# Side-chain replacements in a nanobody against TipAS

The target is the TipAS antibiotic-recognition domain protein from Micrococcales: MSRADWAAAKQNLDDVEHALVEAFTQGVKPGSAEANALADWHRASLFYFDVTPAKHVILARGYVEDARFTEHYEKLAEGLAPWLRDIITENARAYGVNPETVTWG

The starting nanobody, numbered sequentially like the target, is: QVQLVESGGGLVQPGGSLRLSCAASGSVSSFFLVGWYRQAPGEQRESVASMRSSGTTDYADSVKGRFTISRDNAKNTVALQMNSLKPEDTAVYYCHAVSFEGGILFEYWGQGTQVTVSS

Predicted complex (target, then binder):
Amino acid sequence: MSRADWAAAKQNLDDVEHALVEAFTQGVKPGSAEANALADWHRASLFYFDVTPAKHVILARGYVEDARFTEHYEKLAEGLAPWLRDIITENARAYGVNPETVTWG
Amino acid sequence: QVQLVESGGGLVQPGGSLRLSCAASGSVSSFFLVGWYRQAPGEQRESVASMRSSGTTDYADSVKGRFTISRDNAKNTVALQMNSLKPEDTAVYYCHAVSFEGGILFEYWGQGTQVTVSS
């Protein structure tokens, strides 16, 4: 991956994170069409490998379970990490994924 | 830069046990997730076991109760204890890790170690 490709990928991630903060601040509910679109965009921004909705749920748990990952999102907005976990989880349900039984496979 | 090196594969009879080990070289900071995949000839690579940084584990249904993943952070190693092995467990086993830095995910794979379960 070139330096230009890295810069573009980081900018896209920054853009989706800004949009997540705006939606969270406006009270967008997990499971809504707007939340699902944001979850899809966030999942696509994880560009080093193909992230399925099931893998995205596993990642979302990490955003709440691991203080270092939690800190990344909480510095953007207080309460963002658990809200992000919730919108990802509900979006995965819309794809027919059962969040209670997902594996990293 | 992270490199993963597997060891412990081999030939074993049905019902036997093997312990796979994965050594991480280079700077091992905090992996978001570590795990094991396997691939049999002509099949897709599948996840076998994973462990999140919290210590929470997940297993494929086909190995639950028989395989145990563990992690030694001081030694930068991940292990897979495989008990009650069956011929269908025959595959190349790959160590796998995901790291998270500034919102960006990085994925690492080992070269694989062969496990053969045959009478």

All structures and binding outcomes here are computed predictions, not measurements.

## L33V, V98I and G103D

With L33V, V98I and G103D, the predicted interface is worse than that of the reference (the best design so far, here the starting nanobody). In the reference, binder L33 and V98 both pack against target W104, and V98 also meets F49. Binder G103 only grazes target L13, L46 and H72. The variant has no reliable pose, so altered packing around the tryptophan cannot be separated from the added charge.

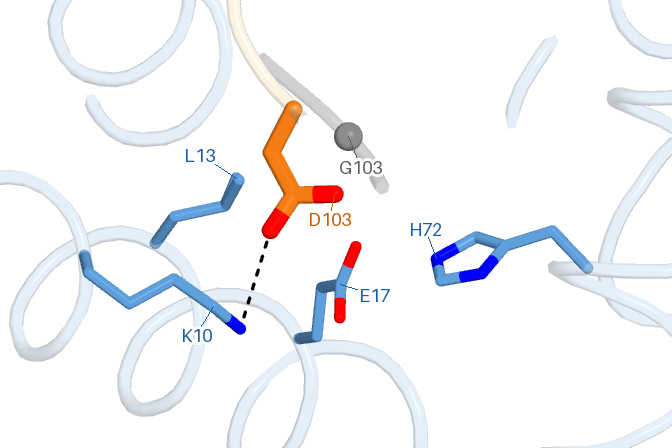
G103D near target K10, L13, E17 and H72, with the old residue gray, the new one orange and the target's residues blue. Throughout, dashed lines are the polar contacts of just the one model drawn; the discussion ignores those that don't recur across predictions.

## F32Q and E107I

Replacements F32Q and E107I lower the predicted affinity. Binder F32, in CDR1, rests on a nonpolar patch of target I58, L59, G62 and F69, while binder E107 lies against target F49. The variant cannot be placed with confidence. A polar amide may suit that patch poorly, although E107I could also contribute.

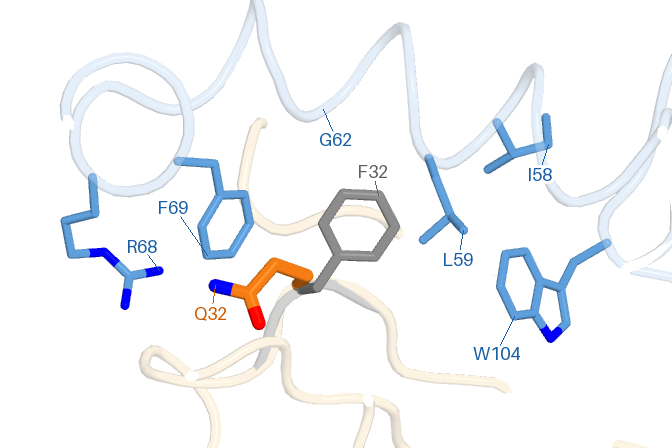
F32Q overlaid on the reference pose, near target I58, L59, G62 and F69.

## F32L, F100P and L105Y

The predicted binding outlook for F32L, F100P and L105Y is negative. Besides binder F32, this variant alters two CDR3 contacts: F100 against target F69 and H72, and L105 against target L46, F49 and L59. No dependable pose emerges. Proline restricts the backbone and tyrosine brings a hydroxyl into nonpolar surroundings, but neither is tested alone.

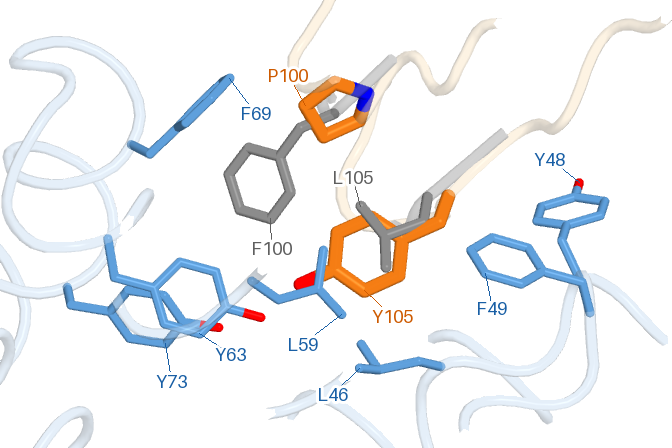
L105Y and F100P overlaid on the reference pose, near target L46, F49, L59 and F69.

## L33Y, S50L and T56P

Following L33Y, S50L and T56P, the nanobody is predicted to bind more weakly. Binder L33 packs on target W104, which binder S50 just brushes, and binder T56 hardly reaches target E65. The new arrangement is uncertain. Two larger side chains may crowd the tryptophan, or proline may distort CDR2.

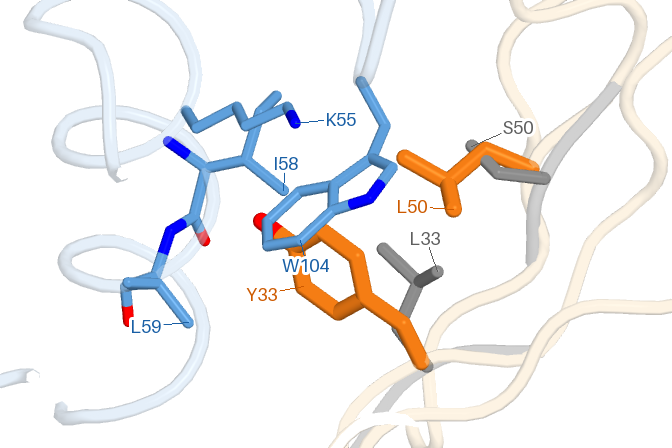
L33Y and S50L overlaid on the reference pose, near target K55, I58, L59 and W104.

## S30E and G102Y

With S30E and G102Y, the modelled interface is about as good as the reference's. Binder S30 gives up a hydrogen bond to target R68, and the glutamate scarcely touches that arginine despite their opposite charges. The backbone bond from binder G102 to target K10 also goes, with the tyrosine only skimming target L13 and H72. Neither bond appears essential, and neither replacement is kept.

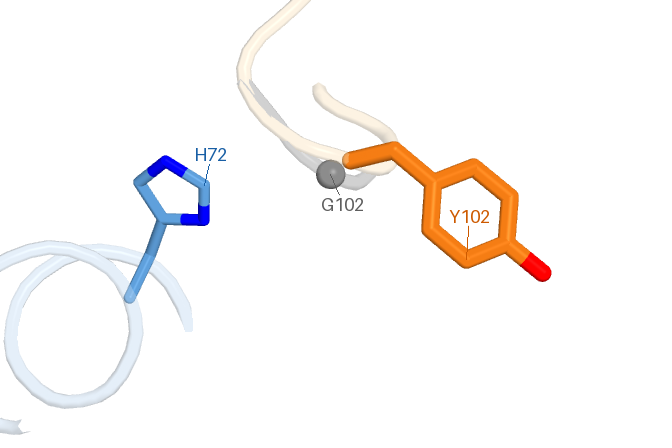
G102Y beside target H72.

## R52H, G102L and I104V

Together, R52H, G102L and I104V reduce the predicted affinity. Binder R52, in CDR2, forms a salt bridge with target E65 and packs on I58 and R61. Binder G102 bonds to target K10, and binder I104 contacts target L13, F47 and Y48. The variant's placement is unresolved. Histidine, shorter than arginine and mostly neutral, is unlikely to sustain the salt bridge, which is one possible cause.

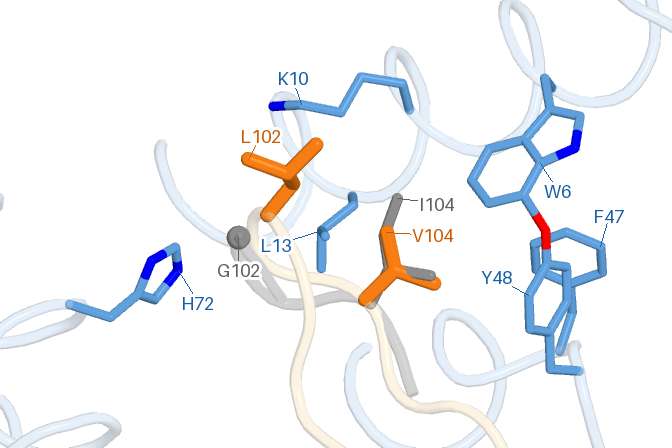
I104V and G102L near target K10, L13, F47, Y48 and H72.

## F32Y

For F32Y, the computed binding outlook is unfavorable. The only addition is a hydroxyl on the binder ring that packs against target I58, L59, G62 and F69, yet a credible pose is no longer found. The patch probably lacks either room or a hydrogen-bond partner for that group.

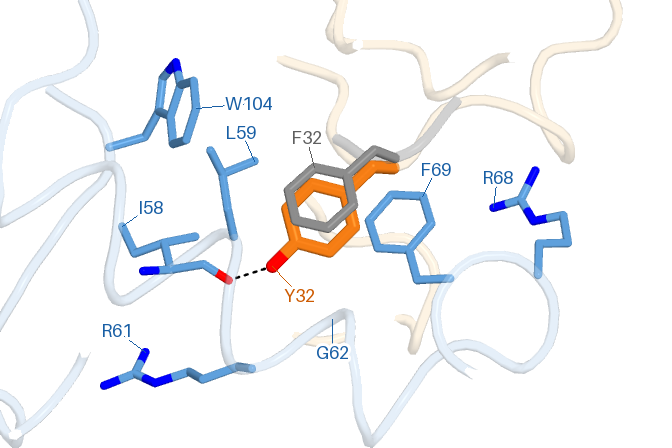
F32Y near target I58, L59, G62 and F69.

## F100M

After F100M, the nanobody is expected to bind more strongly. The binder's phenylalanine packs on target F69 and H72, whereas methionine retains only F69. The contacts therefore do not explain the gain, although a flexible nonpolar chain may fit this surface more easily than a rigid ring. This variant becomes the reference.

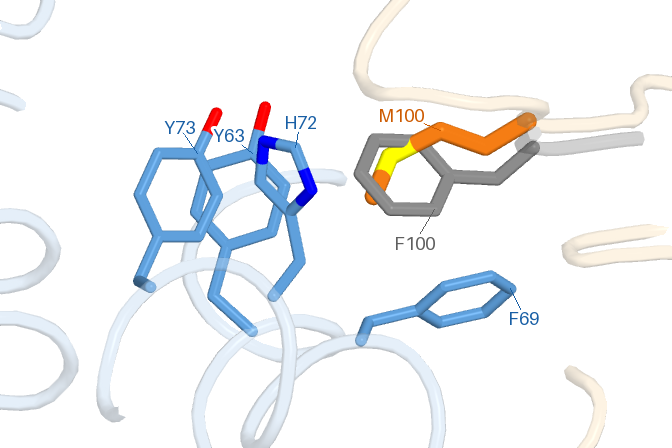
F100M among target Y63, F69, H72 and Y73.

## S53N, L105R and F106L

The interface predicted for S53N, L105R and F106L is far worse than the reference's. Binder S53 hydrogen-bonds to target D66, and binder F106 packs on target W6. Binder L105 lies among target L46, F49 and L59, with a backbone bond to L46. No trustworthy pose remains. Burying arginine's charge in that nonpolar site is a plausible cost, though the other replacements may share the responsibility.

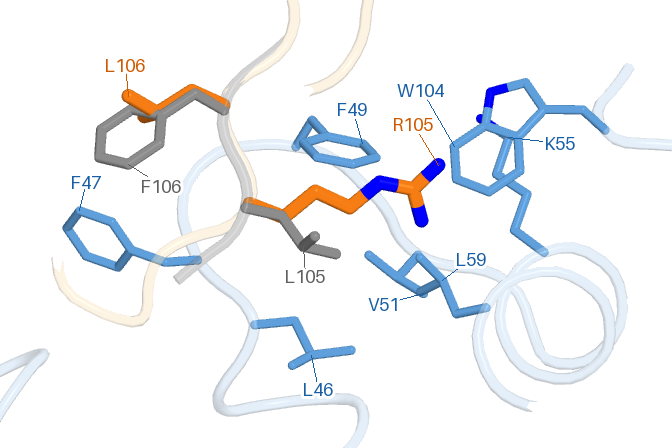
L105R and F106L overlaid on the reference pose, near target L46, F47, F49 and L59.

## R52E

R52E sharply lowers the predicted affinity. Binder R52 packs on target I58 and sits between opposing influences, a salt bridge with target E65 and the like charge of target R61. Glutamate might pair with R61, but it would repel E65, and the variant finds no convincing pose. The bridge to E65, perhaps aided by arginine's long reach, seems to matter more.

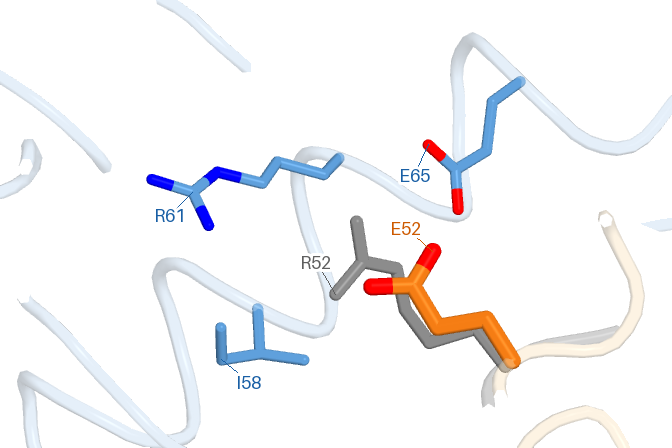
R52E overlaid on the reference pose, near target I58, R61 and E65.

## S30W, G103Y and E107V

The modelled binding outlook for S30W, G103Y and E107V is negative. In the reference, binder S30 makes a backbone hydrogen bond to target R68, binder G103 lightly touches target L13, L46 and H72, and binder E107 packs on target F49. The variant's pose is undetermined. Sparse contact need not mean spare room for a ring, and glycine may serve the loop's shape, but no single cause is established.

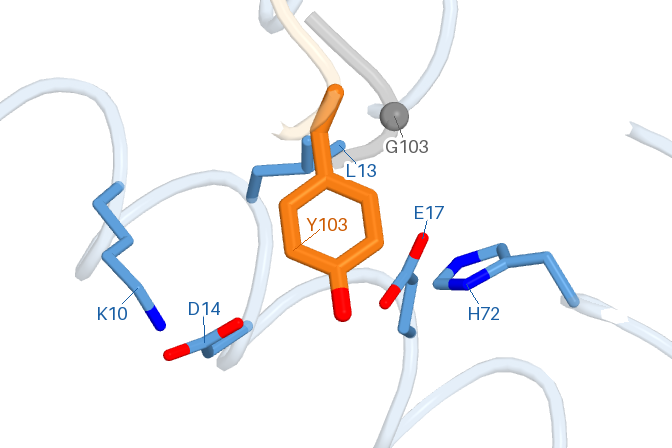
G103Y near target K10, L13, D14, E17 and H72.

## F32M and L33I

Following F32M and L33I, predicted binding is much stronger. Binder M32 keeps the contacts with target L59, G62 and F69 and exchanges I58 for Y63. Binder I33 packs on target W104, as leucine does.

That tryptophan also gains a hydrogen bond from binder Y37, packing from binder S50 and a bond to its backbone from binder D58. An unbranched, flexible methionine beside a reshaped neighbor may let the nanobody settle more closely, though the credit cannot be divided. Both replacements enter the reference.

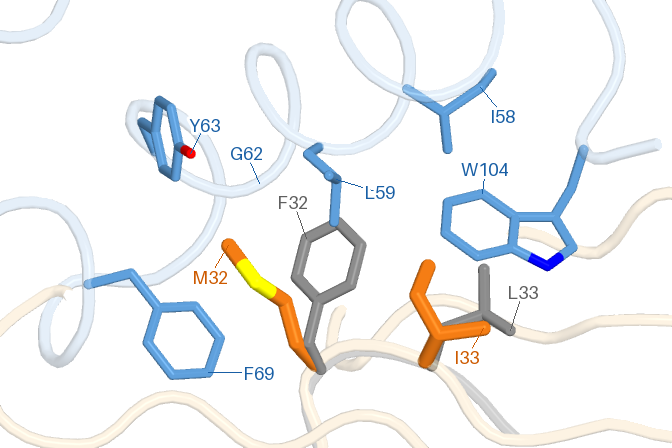
F32M and L33I near target L59, G62, Y63, F69 and W104.

## S29T, I104S and L105F

With S29T, I104S and L105F, the computed interface is far better than the reference's. Binder L105 packs on target L46 and L59, whereas F105 reaches H42, L46, F47 and Y63 and forms backbone-to-backbone hydrogen bonds with L46 and Y48. Binder position 104 trades target W6, K10 and L13 for Y48. Binder T29 loses serine's backbone bond to target R68 and makes no steady contact.

Elsewhere, binder S30, V98 and M100 gain packing on target F69, L59 and Y73, respectively, while binder H96 loses its packing on target W104. The larger ring may fill its site better, with a small neighbor letting the backbones pair, but this remains an inference. All three replacements are carried forward.

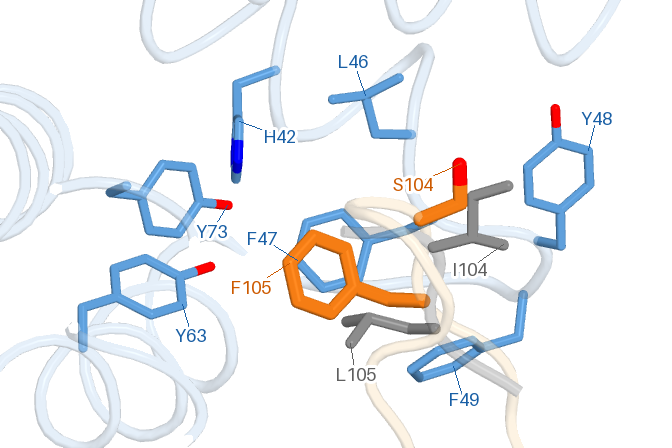
L105F and I104S near target H42, L46, F47, Y48 and Y63.

## H96L and F106I

The pair H96L and F106I greatly reduces the expected affinity. Binder H96 now has only marginal contact with target W104, while binder F106 packs on target W6 and Y48. No well-defined pose is obtained. Isoleucine may be a poor substitute for a flat ring against two aromatics, or histidine may support the base of CDR3.

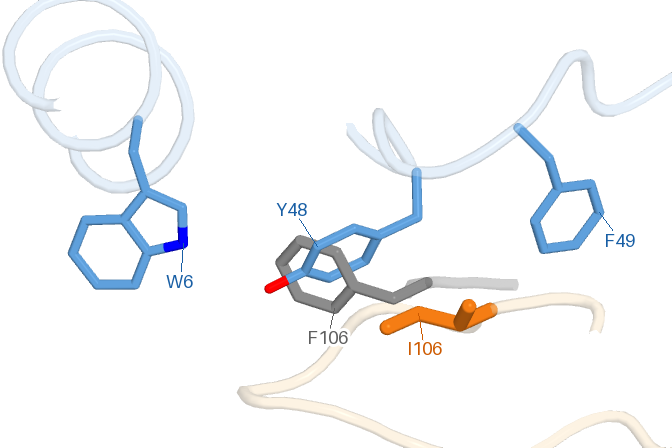
F106I beside target W6, Y48 and F49.

## S30F, F31K and F105R

For S30F, F31K and F105R, the predicted binding outlook is strongly negative. Binder S30 packs on target F69, and binder F31 just brushes target R68 and F69. Binder F105 occupies the site lined by target H42, L46, F47 and Y63. The variant cannot be positioned reliably. Both variants with arginine at 105 fare badly, consistent with a site that disfavors charge, although each carries other replacements.

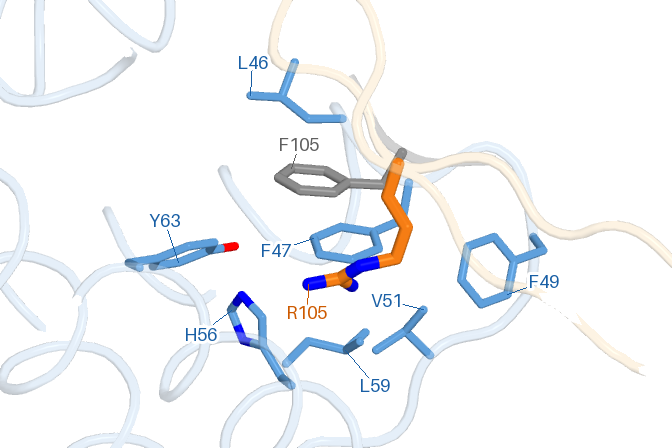
F105R overlaid on the reference pose, near target L46, F47, F49, L59 and Y63.

## S30F, D58A and S104E

After S30F, D58A and S104E, the nanobody is predicted to bind far more weakly. Binder D58 packs on target T103 and hydrogen-bonds to the backbone of target W104, a bond that alanine's side chain cannot make. The other replacements enlarge binder serines that rest on target F69 and Y48. With no secure pose, the missing bond and crowding both remain possible explanations.

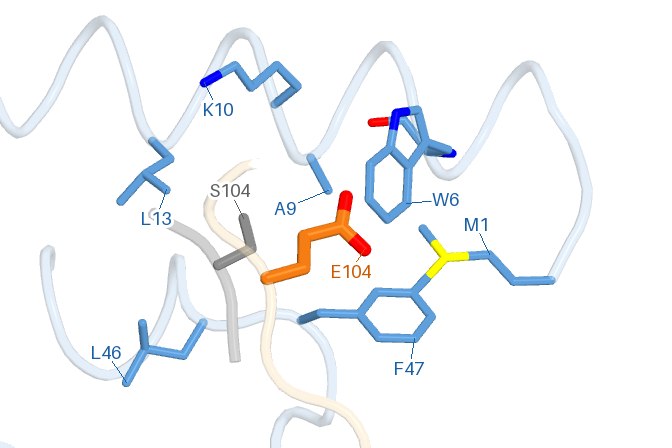
S104E near target W6, K10, L13, L46 and F47.

## S53T

The interface modelled for S53T is far worse than the reference's. Binder T53 preserves the hydrogen bond to target D66, but the bonds from binder S54 to target E65 and from binder D58 to the target W104 backbone disappear, as does binder V98's packing on target L59. Binder M32, H96 and M100 gain contacts with target G62, W104 and Y63, respectively, evidently without compensating. The extra methyl group may shift CDR2 enough to disturb bonds elsewhere.

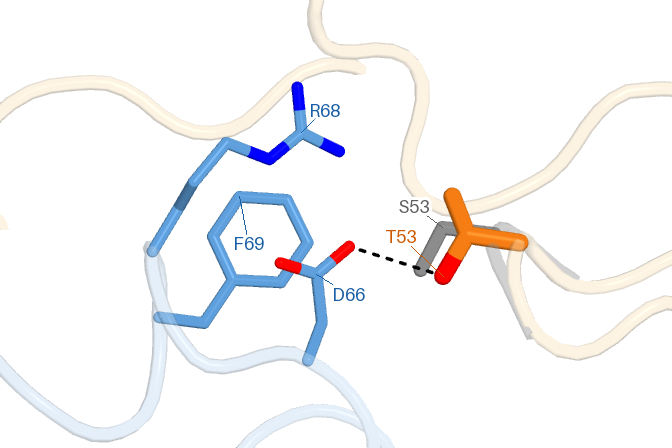
S53T beside target D66, R68 and F69.

## S53H and S54G

Replacements S53H and S54G lower the predicted affinity markedly. Binder S53 hydrogen-bonds to target D66, while binder S54 both bonds to and packs on target E65. The variant yields no clear pose. Histidine adds bulk and glycine removes a hydroxyl, so either could upset this pairing with the two acidic residues.

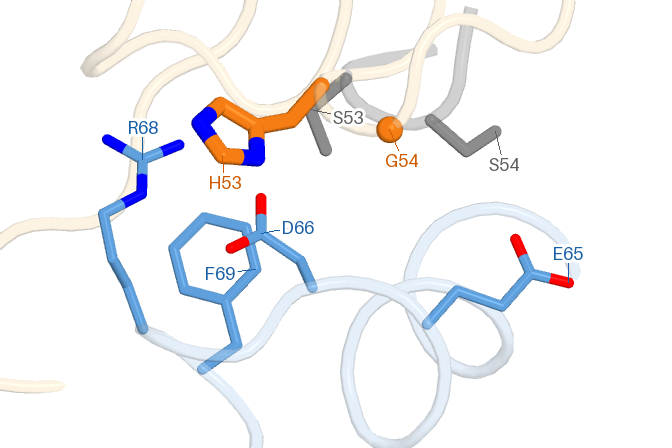
S53H and S54G near target E65, D66, R68 and F69.

## The resulting design

The best design overall carries S29T, F32M, L33I, F100M, I104S and L105F. It has a confidently modelled interface and is predicted to bind far better than the starting nanobody.

Its sequence is: QVQLVESGGGLVQPGGSLRLSCAASGSVTSFMIVGWYRQAPGEQRESVASMRSSGTTDYADSVKGRFTISRDNAKNTVALQMNSLKPEDTAVYYCHAVSMEGGSFFEYWGQGTQVTVSS

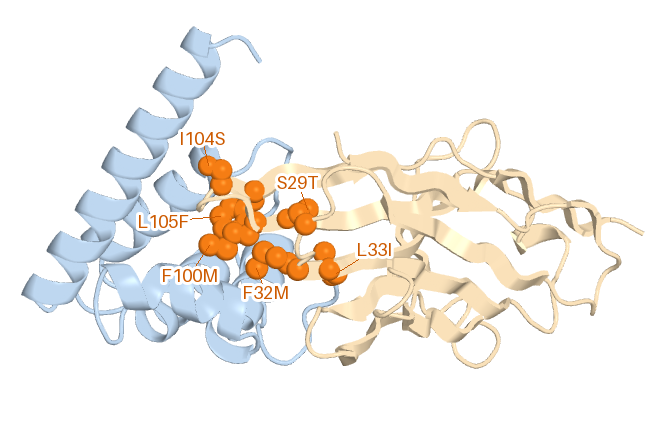
The final complex, with the target pale blue, the binder pale orange and side chains that differ from the start as orange spheres.

## What this target wants from a binder

The predictions favor nonpolar side chains of particular shapes. Methionine at binder 32 covers target L59, Y63 and F69, and methionine at 100 covers F69, H72 and Y73. Phenylalanine at binder 105 fits among target H42, L46, F47 and Y63, with its backbone bonded to L46 and Y48. Beside it, binder S104 rests on target Y48 and F106 on W6 and Y48. Target W104 is held by packing from binder I33, S50 and V98 and by hydrogen bonds from Y37 and D58.

Toward target E65 and D66, the predictions favor a long, positive arginine at binder 52 and small hydroxyl-bearing serines at 53 and 54.

The clearest things to avoid, each predicted to weaken binding on its own, are tyrosine at binder 32, glutamate at 52 and even threonine's small increase in bulk at 53. Arginine at 105, loss of the ring at 106 and replacement of G103 also look unfavorable, with less certainty because they appear only in combinations.